Scientist: The target is the L,D-TPase catalytic domain-containing protein from Paraburkholderia: MVWIYKHESHKLYHDDEYITDTGYSGKGEHKDRHSSQYVRDKGPIPVGLYEITAPFPHPKTGRHSMRLNPVAGTSLGGRDGFMIHGDSIKEPGNASNGCIVLHLPYRQQIWNSGDRMLRVEHP

The starting antibody Fv, numbered sequentially along each chain, is: VH: EVQLVESGGGLVQPGGSLRLSCAASGFTFSDYKMHWVRQAPGKGLEWVSAIRHNGDKTYYADSVKGRFTISRDNSKNTLYLQMNSLRAEDTAVYYCARPLDGYSVSISGLAVWGQGTLVTVSS VL: DIQMTQSPSSLSASVGDRVTITCQASQDSKGPLNWYQQKPGKAPKLLIYDDSKLQTGVPSRFSGSGSGTDFTFTISSLQPEDIATYYCQQSHRGIYTFGQGTKVEIK

Colleague: All structures and outcomes here are computed rather than measured, with each mutation judged by how a structure predictor scores the interface.

Scientist: The first step is heavy-chain R52V with light-chain P32T. R52 forms salt bridges with target D15 and D115, and P32 rests against target Y13. What happens?

Colleague: The pair is far inferior by the score, with no reliable binding pose. Losing either the charge pairing or the proline's packing could be responsible.

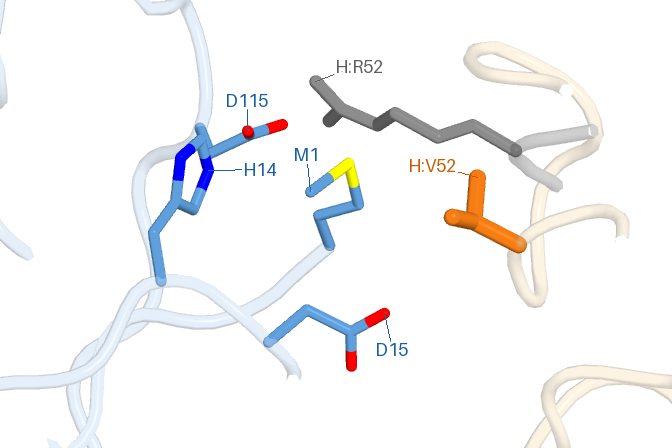
Heavy-chain R52V near target M1, D15 and D115, with the old side chain gray, the new one orange and target residues blue. Here and below, any dashes link polar atoms that lie close in one sampled model; a bond that most other predictions lack is treated as absent in the text.

Scientist: What about heavy-chain H53Y/D101Y with light-chain S29T? H53 packs against target M1, D101 has no stable contact, and S29 grazes target Y18.

Colleague: By the score, this is far inferior, and the antibody's placement is uncertain. Tyrosine may crowd M1, but the mutations can't be separated.

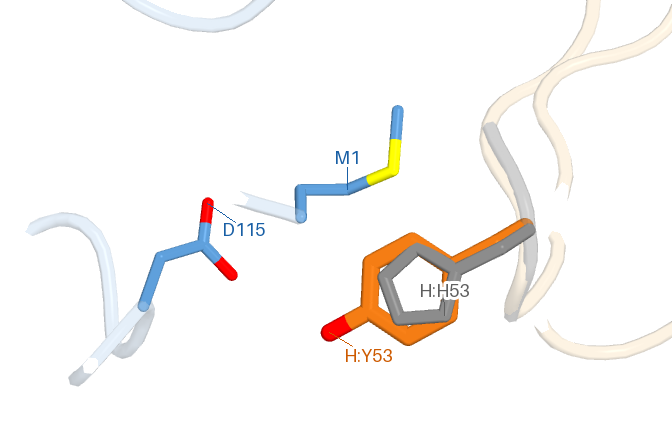
Heavy-chain H53Y, overlaid on the parent's pose, near target M1 and D115.

Scientist: And heavy-chain I107T alone? This CDR-H3 isoleucine packs against target I4 and Y13.

Colleague: It is far inferior by the score, without a dependable pose. A smaller, polar side chain probably suits that hydrophobic strand surface poorly.

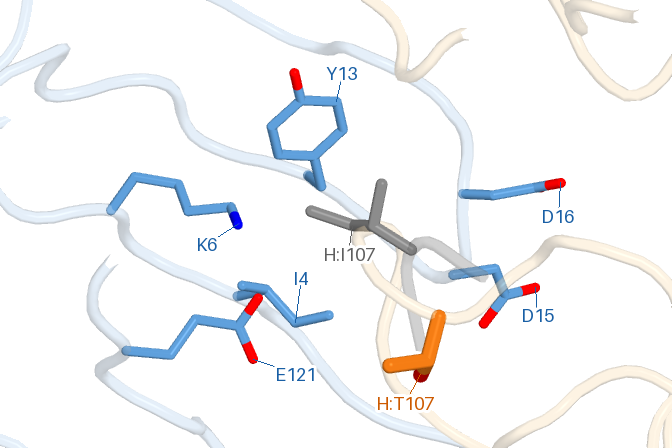
Heavy-chain I107T, overlaid on the parent's pose, near target I4 and Y13.

Scientist: How does heavy-chain I107V fare against the same target I4 and Y13?

Colleague: It is inferior by the score, though less severely than threonine, and the pose is again uncertain. Valine stays hydrophobic, so isoleucine's extra carbon seems to matter for filling the space.

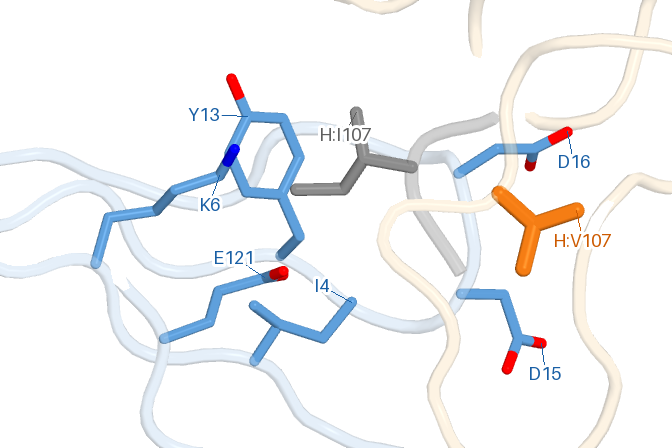
Heavy-chain I107V near target I4 and Y13.

Scientist: Next is light-chain K30E/G31P/R93H. K30 hydrogen-bonds through its backbone to target Y13, lies against Y18 and forms a salt bridge with D21. G31 brushes target Y13 and Y18, and R93 brushes E17.

Colleague: The score rates it far inferior, and no convincing complex emerges. Glutamate could repel D21 and proline could distort CDR-L1, though neither is tested alone.

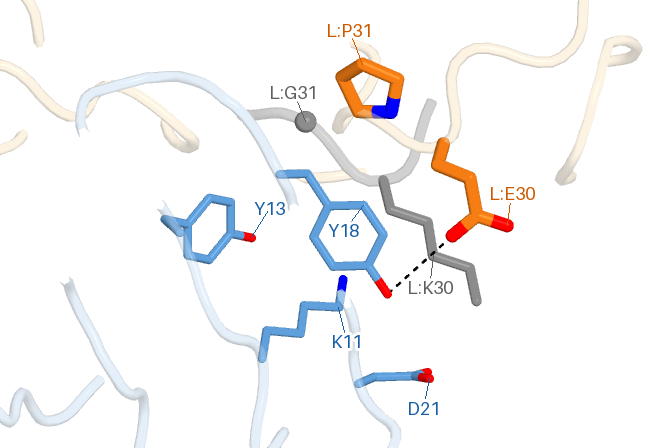
Light-chain K30E/G31P near target Y13, Y18 and D21.

Scientist: What about heavy-chain V105K with light-chain G94R? V105 only skims target V2, and G94 skims target E17.

Colleague: This is superior by the score and becomes the parent sequence. R94 forms a salt bridge with target D15 and packs against E17, while K105 merely grazes target V2, I4 and R119. Arginine reaching an acidic patch is the likelier explanation, but the mutations come together.

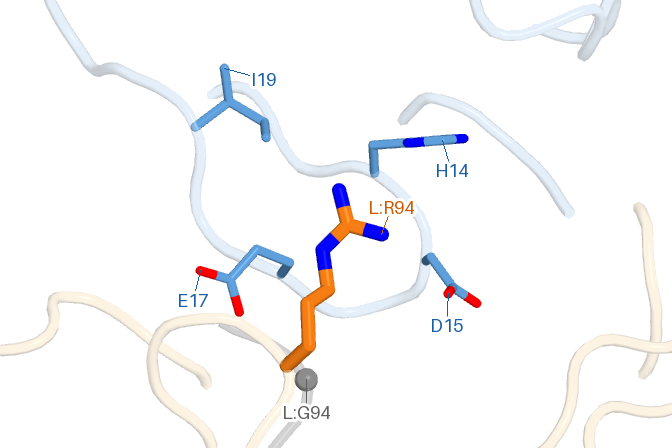
Light-chain G94R near target H14, D15 and E17.

Scientist: Then comes heavy-chain I107Y, again replacing the isoleucine on target I4 and Y13.

Colleague: Tyrosine is far inferior by the score and yields no trustworthy pose. With smaller residues also losing, the site appears to need a close aliphatic fit.

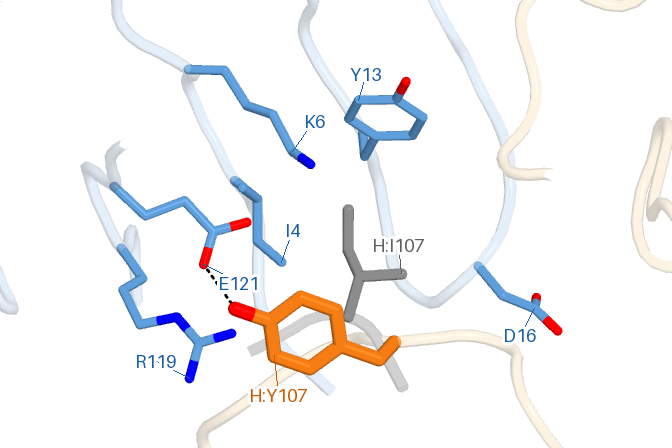
Heavy-chain I107Y near target I4, K6 and Y13.

Scientist: And heavy-chain R52M/K105V? In this parent sequence, R52 packs against target M1 and pairs with D115, while K105 lightly touches target V2, I4 and R119.

Colleague: The result is inferior by the score. M52 still meets M1 but cannot form the salt bridge, V105 only grazes R119, and heavy-chain K33 loses its packing on M1. The missing charge is a plausible cause, although the return to valine may contribute.

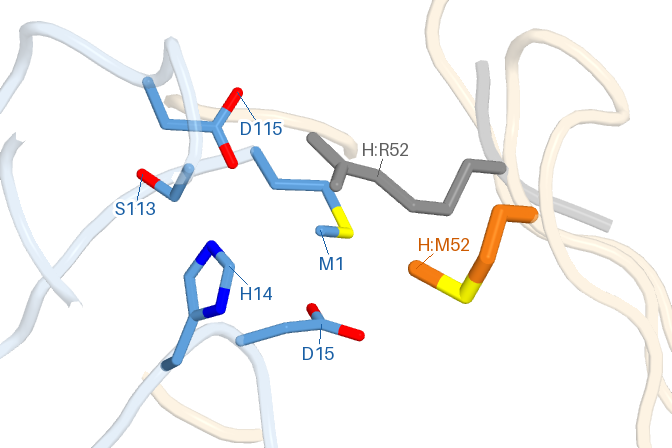
Heavy-chain R52M near target M1, D15 and D115.

Scientist: Now heavy-chain S106Y with light-chain K30L/D50M. S106 brushes target I4, R119 and E121. K30 contacts target Y13, Y18 and D21, and D50 pairs with target K6 while sitting near the like-charged E121.

Colleague: That is far inferior by the score, with no settled pose. It removes the charges facing D21 and K6 and adds bulk beside heavy-chain I107, any of which might hurt.

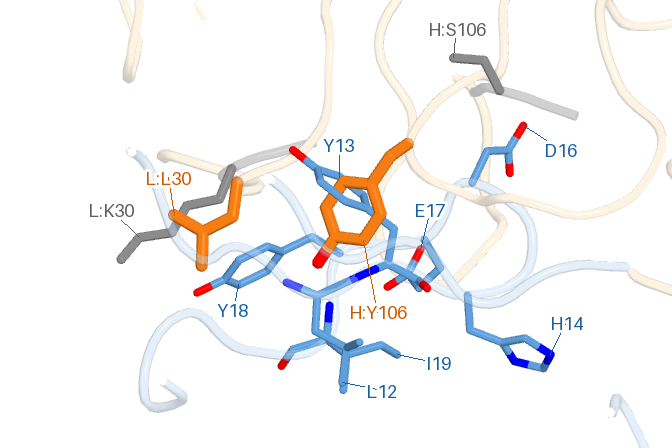
Light-chain K30L and heavy-chain S106Y, overlaid on the parent's pose, with target Y13, E17 and Y18.

Scientist: What of light-chain K30Y/G31V? Both original residues touch target Y13 and Y18, G31 only faintly, and K30 also pairs with D21.

Colleague: By the score it is far inferior, and the docking is unreliable. Tyrosine cannot replace the salt bridge, and valine may restrict a backbone that needs glycine.

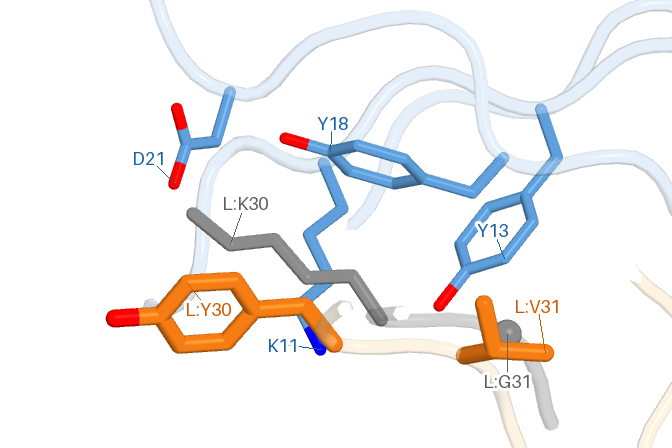
Light-chain K30Y/G31V, overlaid on the parent's pose, near target Y13, Y18 and D21.

Scientist: Suppose light-chain K30Y comes with heavy-chain H53L instead, changing the contacts with target Y13, Y18 and D21 and the histidine's contact with M1.

Colleague: This too is far inferior by the score, with no credible pose. Every variant lacking K30 has fallen sharply, which suggests the lysine matters, though other mutations always accompany its loss.

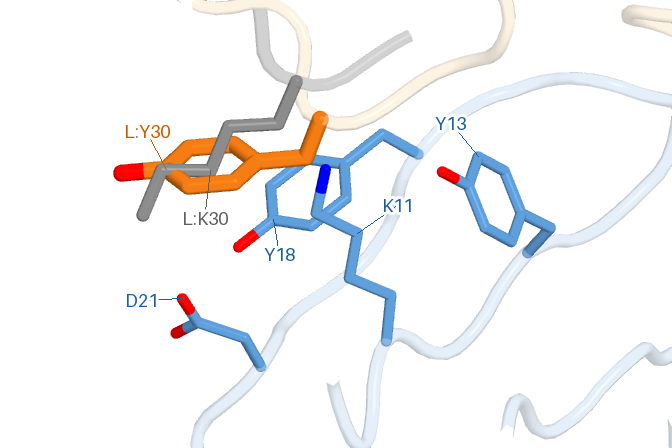
Light-chain K30Y, overlaid on the parent's pose, near target Y13, Y18 and D21.

Scientist: How about light-chain P32G alone, where the proline sits against target Y13?

Colleague: The score ranks it far inferior. G32 makes no lasting contact, and heavy-chain K33 and R52 both lose their packing on target M1. Proline probably supplies both a surface for the aromatic ring and loop rigidity that helps position the antibody.

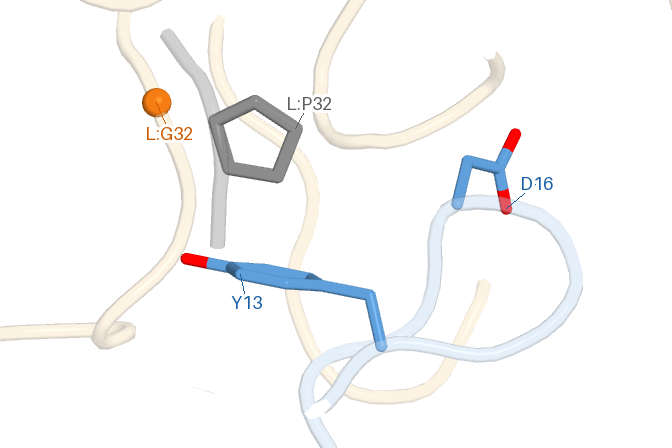
Light-chain P32G near target Y13 and D16.

Scientist: And heavy-chain K105G? The lysine only brushes target V2, I4 and R119.

Colleague: Glycine is superior by the score, so it joins the parent sequence. It grazes the same residues, so the contacts don't explain the gain. Perhaps it frees the loop or removes a positive charge near R119.

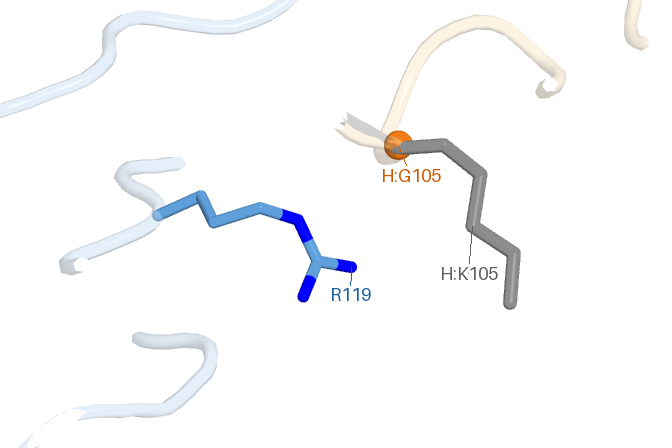
Heavy-chain K105G near target R119.

Scientist: Next is heavy-chain D101Y/S104R/S108N. D101 and S108 have no stable contacts, while S104 packs against target L49 and hydrogen-bonds through its backbone to R119.

Colleague: The combination is superior by the score and becomes the parent sequence. R104 keeps the backbone bond but not the L49 packing, and Y101 and N108 still make no lasting contact. Elsewhere, heavy-chain K33 gains a salt bridge with target D16, and heavy-chain R52 packs and pairs with D15. Heavy-chain I107 and light-chain P32 lose packing on D16. The benefit may be indirect, through the shape of CDR-H3, and no single mutation can take credit.

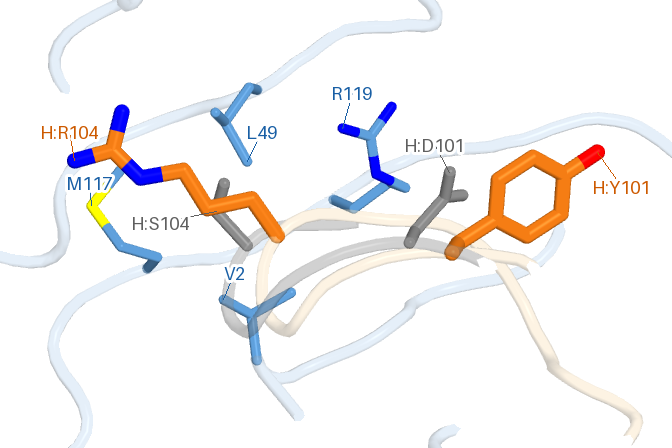
Heavy-chain S104R and D101Y, with target V2, L49 and R119.

Scientist: What about heavy-chain R52T with light-chain D50E? R52 now pairs with target D15 and D115, and D50 pairs with target K6, close to E121.

Colleague: They are far inferior by the score. E50 keeps the same contacts, but T52 only packs against target M1. Other bonds disappear: heavy-chain K33 with target D16, heavy-chain Y59 with D15, and light-chain K30 with D21. New packing on D16 and M1 doesn't compensate. Losing arginine probably unsettles the charge network, consistent with the earlier replacements there.

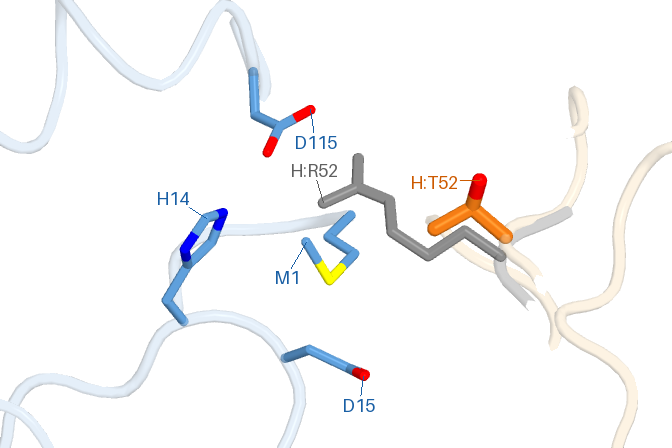
Heavy-chain R52T near target M1, D15 and D115.

Scientist: And heavy-chain R104D/G105V? R104 has the backbone bond to target R119, and G105 skims target V2, I4 and R119.

Colleague: The score finds this far inferior, and the pose is unresolved. Aspartate might seem suited to R119, but the existing bond uses the backbone. Either mutation could disturb the loop's shape.

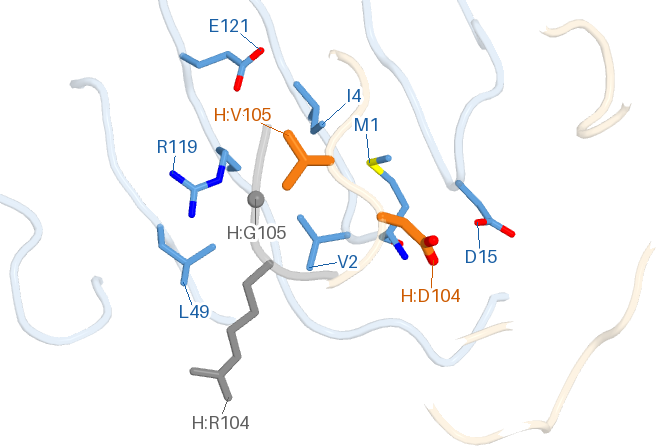
Heavy-chain R104D/G105V, overlaid on the parent's pose, near target V2, I4 and R119.

Scientist: Which design is best overall?

Colleague: The one carrying heavy-chain D101Y/S104R/V105G/S108N and light-chain G94R. It is far superior to the start by the score, with a confidently predicted interface: VH: EVQLVESGGGLVQPGGSLRLSCAASGFTFSDYKMHWVRQAPGKGLEWVSAIRHNGDKTYYADSVKGRFTISRDNSKNTLYLQMNSLRAEDTAVYYCARPLYGYRGSINGLAVWGQGTLVTVSS VL: DIQMTQSPSSLSASVGDRVTITCQASQDSKGPLNWYQQKPGKAPKLLIYDDSKLQTGVPSRFSGSGSGTDFTFTISSLQPEDIATYYCQQSHRRIYTFGQGTKVEIK

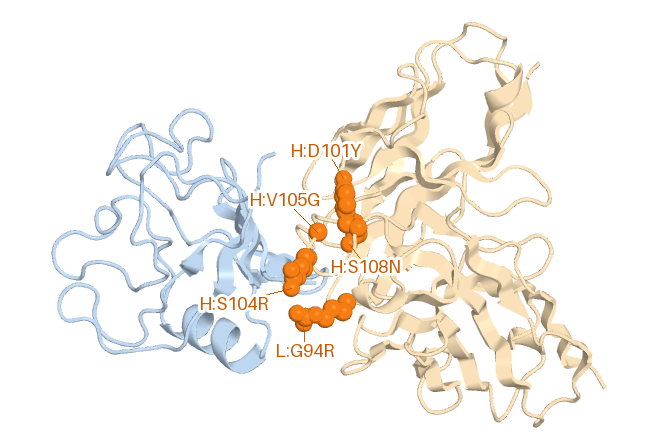
The final complex, with the target pale blue, the antibody pale orange and side chains that differ from the start as orange spheres.

Scientist: So what does this target want from a binder?

Colleague: The predictions favor positive charges facing its acidic residues: heavy-chain K33 at D15 and D16, heavy-chain R52 at D15 and D115, light-chain R94 at D15 and E17, and light-chain K30 at D21. Light-chain D50 supplies the opposite charge for target K6. Heavy-chain Y59 hydrogen-bonds to target D15, and light-chain S91 and Y96 to D16, though these are never varied.

The clearest evidence, from single mutations, favors snug nonpolar packing by heavy-chain I107 on target I4 and Y13 and by light-chain P32 on Y13. It also favors glycine over lysine at heavy-chain 105, beside the backbone bonds from heavy-chain Y103 and R104 to target V2 and R119.

The predictions argue against resizing heavy-chain I107 or removing light-chain P32 and, less directly, against giving up the positive charge of heavy-chain R52 or light-chain K30.